The binder, an antibody Fv, covers a mostly helical surface on a RelE/ParE family toxin from a type II toxin-antitoxin system of Gammaproteobacteria. Aromatic and aliphatic side chains lie among charged ones on this patch.

Target sequence: MKLDIRVRPAAESDVEELFHWYEEQSPGLGRRFVNELDVVYARIQVTPRIYATLYRGIRRAMLKRFPVGVFYVEKESVVKVVAVNHLARNPSVWQRRN

Starting binder: VH: EVKLLESGPGLVAPSESLSITCTISGFSRKKYIASWIRQPPGKGLEWLGVIYSNGSAYFNSLFKSRLSITRDNSKSQVFLEMDSLQTDDTAMYYCAKVTVYYYIDYWGQGTSVTVSS VL: EIVMTQSPKFMSTSIGDRVNITCKATQNVGNKVTWYQQKPGQSPQALIFLASNRHTGVPARFTGSGSGTDFTLTINNVKSEDLADYFCLQSVNTVNTFGSGTKLEIK

Numbering runs sequentially along each chain, without an antibody numbering scheme. Binder residues are labelled heavy-chain or light-chain. All structures and binding effects here are model predictions, not experimental findings. Each variant is built on the incumbent, the best design so far, and compared with it.

## Heavy-chain Ser53

The first variant has proline in place of heavy-chain Ser53, a CDR-H2 residue that grazes target His20. It is probably as good a binder as the incumbent, which stays.

Proline rests against His20, and small contacts appear elsewhere, including with target Leu37 and Asp38. The added contact brings no evident benefit.

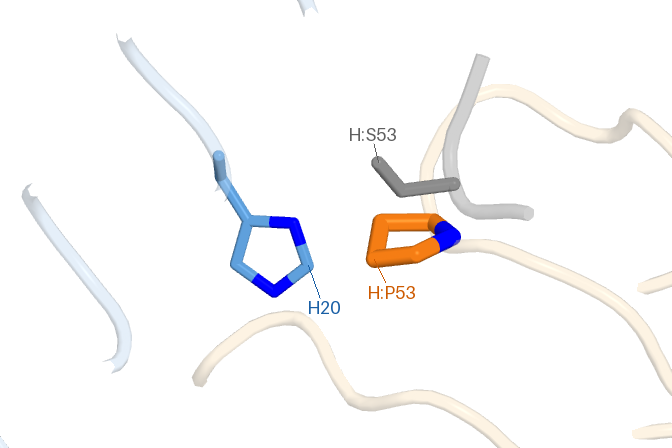
Proline in place of heavy-chain Ser53 beside target His20, with the old side chain gray, the new one orange and target residues blue. Here and below, any dashes link polar atoms that lie close in one sampled model; the text counts only contacts that most of the models share.

## Light-chain Asn31

Tyrosine goes in place of light-chain Asn31, which hydrogen-bonds from CDR-L1 to target Asp38. Predicted binding holds, and the incumbent stays.

Tyrosine finds no lasting contact, and the pose shifts. Heavy-chain Lys31 loses target His20 and Glu24, while other heavy-chain residues pick up Val15, Glu16 and His20. Gains and losses may cancel.

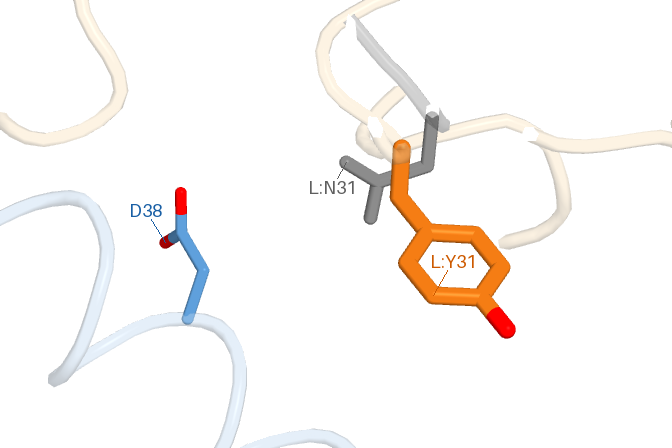
Tyrosine in place of light-chain Asn31, with target Asp38.

## Heavy-chain Ile33 and Ser56

This variant combines leucine in place of heavy-chain Ile33 with arginine in place of heavy-chain Ser56. Ile33, in CDR-H1, lies against target Phe19; Ser56, in CDR-H2, has no regular partner. The variant outperforms the incumbent in the model, and both mutations are carried forward.

Leucine keeps the Phe19 contact, and arginine reaches target Pro27 in a loop. A better fit against the aromatic ring or the longer reach could explain the gain, but neither mutation can be credited alone.

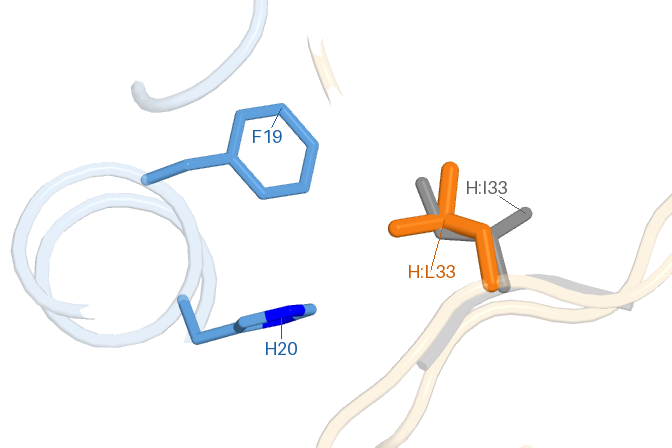
Leucine in place of heavy-chain Ile33, with target Phe19 and His20.

## Light-chain Val92

Next is glutamine in place of light-chain Val92, whose backbone hydrogen-bonds from CDR-L3 to target Arg31. The computed effect is inconsequential, so valine stays.

Glutamine makes the same bond, as expected for an interaction that uses the main chain.

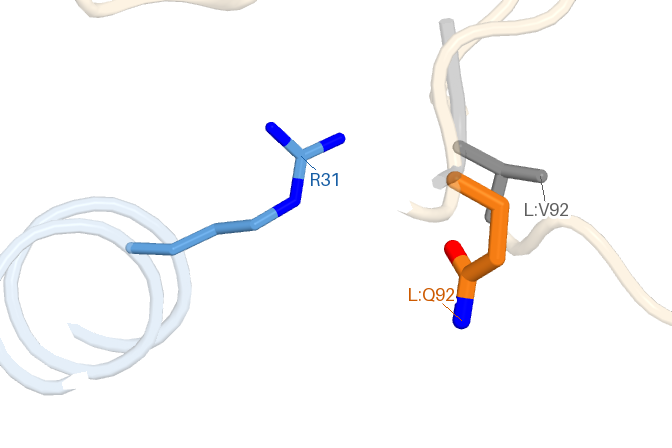
Glutamine in place of light-chain Val92, with target Arg31.

## Heavy-chain Leu33

Alanine goes in place of heavy-chain Leu33, which sits against target Phe19. The mutation is predicted to leave a poorer binder, and leucine is retained.

Alanine loses Phe19 and only brushes target Glu16. The pose shifts, and despite new contacts elsewhere, salt bridges break between heavy-chain Arg29 and target Glu16 and between heavy-chain Lys31 and target Glu24. A methyl group is probably too small to seat this loop against the aromatic ring.

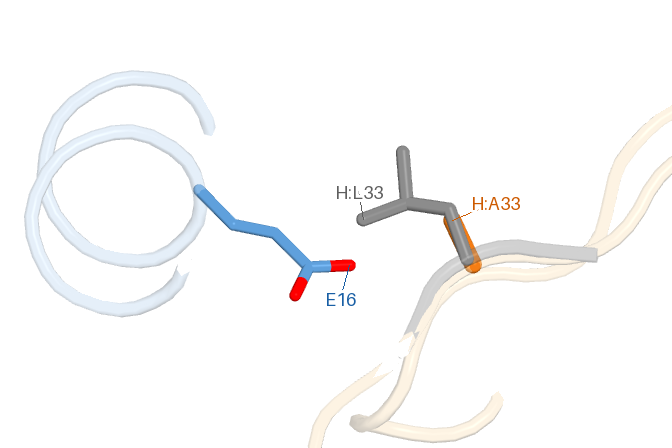
Alanine in place of heavy-chain Leu33, with target Glu16 and the old binder overlaid on the new pose.

## Heavy-chain Leu33 again

Lysine now goes in place of heavy-chain Leu33, the neighbor of target Phe19. Predicted binding falls sharply, and the incumbent stays.

The model cannot place this variant reliably, so its contacts are unknown. Lysine has the length that alanine lacks, but it plausibly forces a charge into a nonpolar contact.

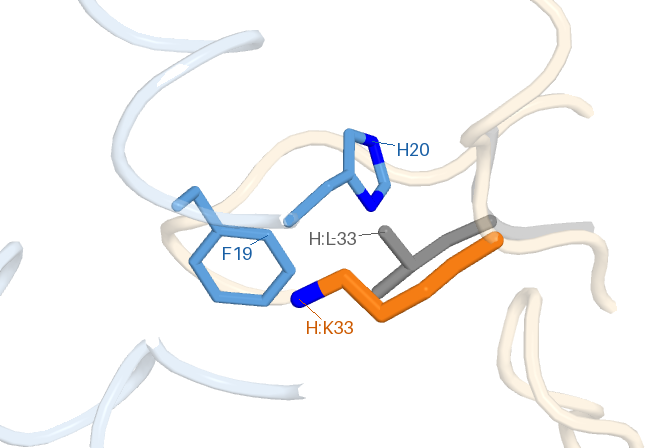
Lysine in place of heavy-chain Leu33, overlaid on the earlier design's pose, with target Phe19 and His20.

## Light-chain Thr94

This variant has serine in place of light-chain Thr94, a CDR-L3 residue in marginal contact with target Arg31. It is probably an equally good binder and is not adopted.

Serine stays just as peripheral, so threonine's methyl group seems dispensable. A hydrogen bond also appears between light-chain Lys32 and target Asn35.

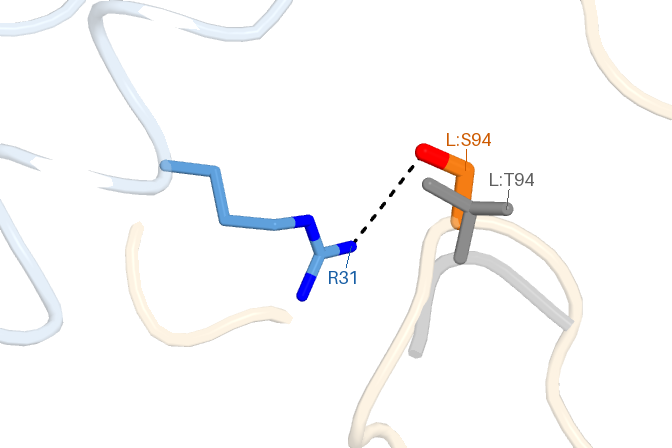
Serine in place of light-chain Thr94, with target Arg31.

## Heavy-chain Tyr32

Glycine goes in place of heavy-chain Tyr32, a CDR-H1 residue that only skims target His20. Modelled binding worsens greatly, and tyrosine stays.

Glycine has no lasting target contact, and the salt bridge from heavy-chain Arg29 to target Glu16 disappears. The residue's faint direct contact does not explain so large a loss. Its ring may support the loop that positions heavy-chain Lys31 and Leu33, which glycine would leave more flexible.

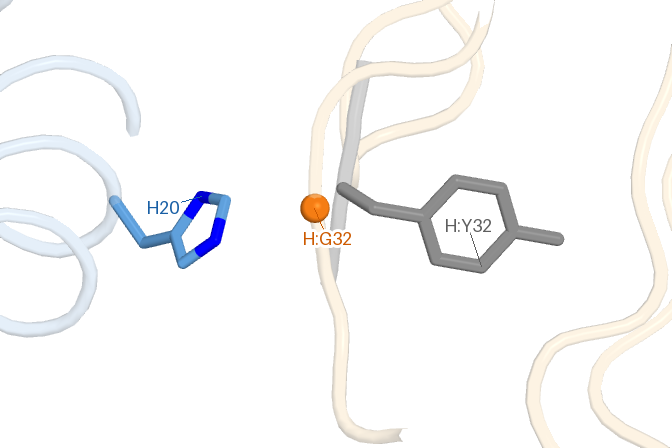
Glycine in place of heavy-chain Tyr32, with target His20.

## Heavy-chain Tyr101

Tryptophan goes in place of heavy-chain Tyr101 in CDR-H3. The tyrosine touches target Val34 and Tyr41 and hydrogen-bonds to the latter. The variant is predicted to outperform the incumbent and replaces it.

Tryptophan gives up that hydrogen bond but spreads across target Val34, Leu37, Asp38 and Tyr41. On this largely nonpolar stretch of helix, coverage by the broader indole ring appears to be worth more than the hydroxyl's bond.

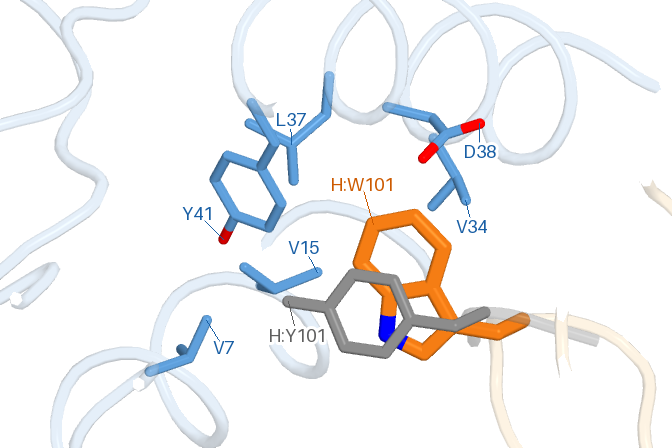
Tryptophan in place of heavy-chain Tyr101, with target Val7, Val15, Val34, Leu37, Asp38 and Tyr41.

## Light-chain Ser91

Next comes glutamine in place of light-chain Ser91, another CDR-L3 residue whose backbone bonds to target Arg31. The model finds little difference in binding, so serine stays.

The backbone bond persists, which probably explains the tolerance. Heavy-chain Trp101 adds a hydrogen bond to target Glu12 and a contact with Val15, without apparent benefit.

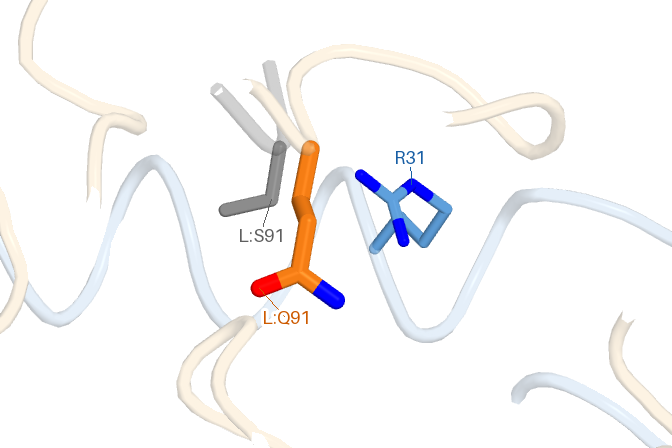
Glutamine in place of light-chain Ser91, with target Arg31.

## Heavy-chain Tyr32 again

Tryptophan goes in place of heavy-chain Tyr32, at the fringe of target His20. The binder is predicted to be essentially unchanged, and tyrosine is kept.

Tryptophan also just grazes His20. That a second aromatic residue serves where glycine does not fits the idea that bulk here supports the loop.

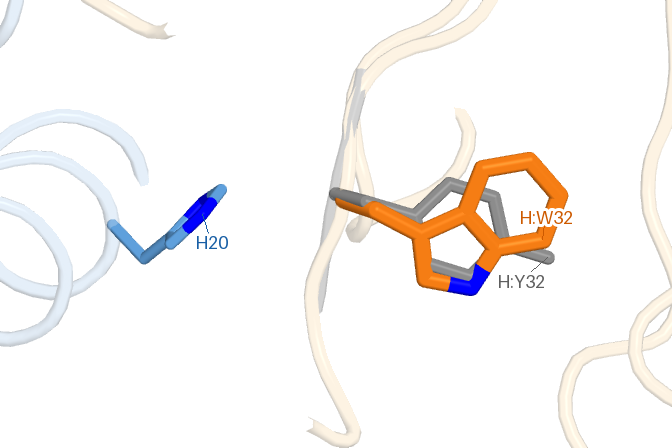
Tryptophan in place of heavy-chain Tyr32, with target His20.

## Heavy-chain Ser53 again

This variant has aspartate in place of heavy-chain Ser53, which in the current incumbent hydrogen-bonds to target His20. No real change in binding is computed, and serine stays.

Aspartate drops the bond and makes only glancing contact. With proline also tolerated, this position seems to contribute little.

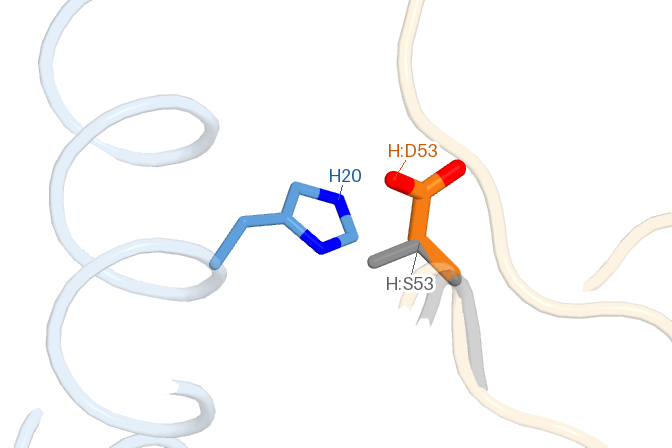
Aspartate in place of heavy-chain Ser53, with target His20.

## Light-chain Val92 again

Isoleucine goes in place of light-chain Val92, bonded through its backbone to target Arg31. The variant probably binds as well as the incumbent, which stays.

The bond survives, as it does with glutamine. Polar and nonpolar side chains both seem acceptable here.

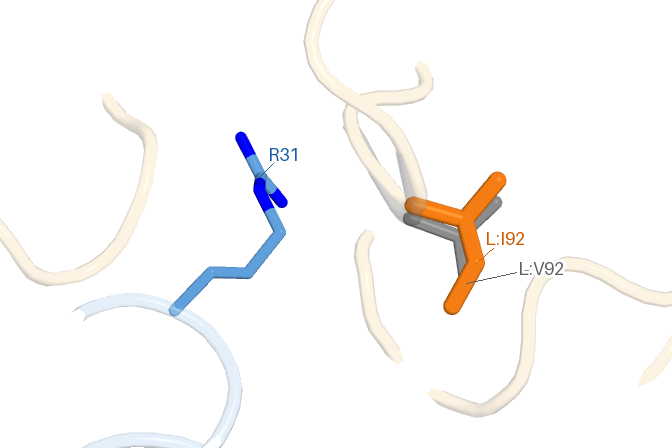
Isoleucine in place of light-chain Val92, with target Arg31.

## Heavy-chain Tyr102

Phenylalanine goes in place of heavy-chain Tyr102, a CDR-H3 residue lying against target Phe19 and Arg31. Predicted binding improves, and the variant becomes the incumbent.

Phenylalanine touches the same residues, so the contacts alone do not explain the gain. The tyrosine's hydrogen bond to the Arg31 backbone, present at the start, is already absent before this mutation. Removing its hydroxyl may spare the cost of burying an unpaired polar group.

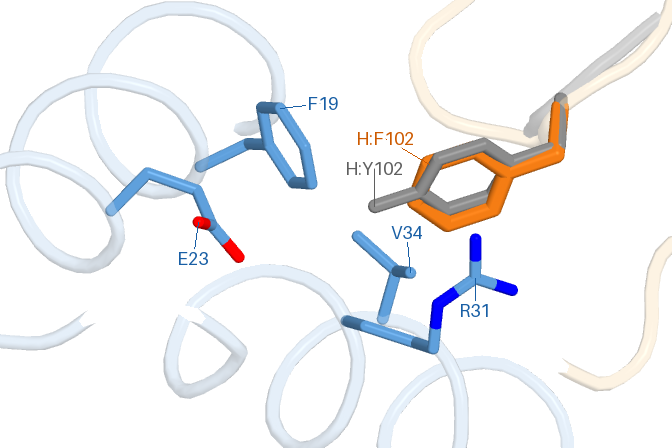
Phenylalanine in place of heavy-chain Tyr102, with target Phe19, Glu23, Arg31 and Val34.

## Light-chain Ser52

Alanine goes in place of light-chain Ser52 in CDR-L2. This serine hydrogen-bonds to target Lys2 in the starting design but has no consistent partner in the incumbent. The variant performs like the incumbent in the model and is not adopted.

Alanine also stays clear of the target, suggesting that this position now lies outside the interface.

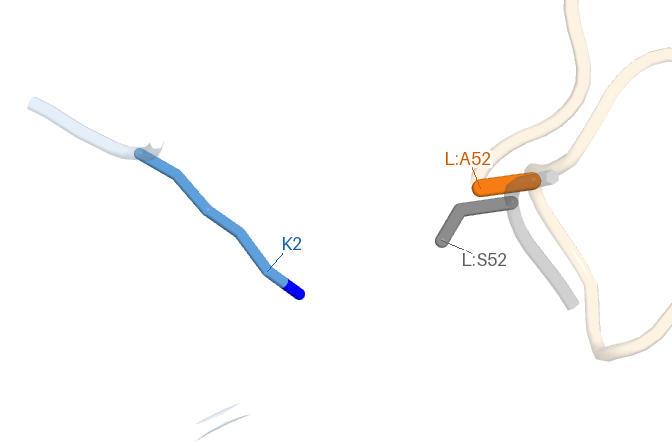
Alanine in place of light-chain Ser52, with target Lys2.

## The resulting design

The best design carries leucine in place of Ile33, arginine in place of Ser56, tryptophan in place of Tyr101 and phenylalanine in place of Tyr102, all in the heavy chain. It is predicted to bind far better than the starting design, with a confidently modelled interface.

Final binder: VH: EVKLLESGPGLVAPSESLSITCTISGFSRKKYLASWIRQPPGKGLEWLGVIYSNGRAYFNSLFKSRLSITRDNSKSQVFLEMDSLQTDDTAMYYCAKVTVWFYIDYWGQGTSVTVSS VL: EIVMTQSPKFMSTSIGDRVNITCKATQNVGNKVTWYQQKPGQSPQALIFLASNRHTGVPARFTGSGSGTDFTLTINNVKSEDLADYFCLQSVNTVNTFGSGTKLEIK

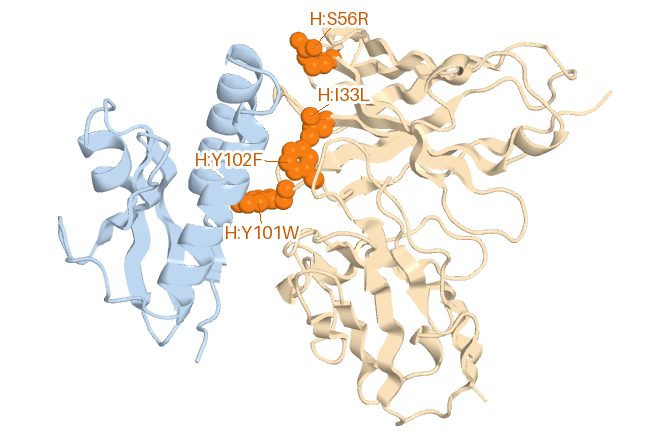
The whole final complex, with the target pale blue, the binder pale orange and side chains that differ from the start as orange spheres.

## What this target wants

The predictions favor nonpolar coverage of two areas. Target Phe19 is surrounded by heavy-chain Leu33, Tyr52, Val100 and Phe102. Heavy-chain position 33 does best with a sizeable aliphatic side chain, and position 102 prefers phenylalanine to tyrosine. Target Val34, Leu37, Asp38 and Tyr41 favor a broad ring, tryptophan, at heavy-chain position 101. Arginine at heavy-chain position 56 extends the interface to target Pro27, though its separate value is unknown.

Polar contacts border this core. Heavy-chain Lys31 pairs with target Glu24, and light-chain Asn31 and Lys32 engage target Asp38. The backbone of light-chain residues 91 to 93 holds target Arg31, and the side-chain changes tried at 91 and 92 make little predicted difference.

The predictions favor keeping an aromatic residue at heavy-chain position 32, despite its slight contact with the target. They argue against glycine there, and against shrinking heavy-chain position 33 to alanine or charging it with lysine.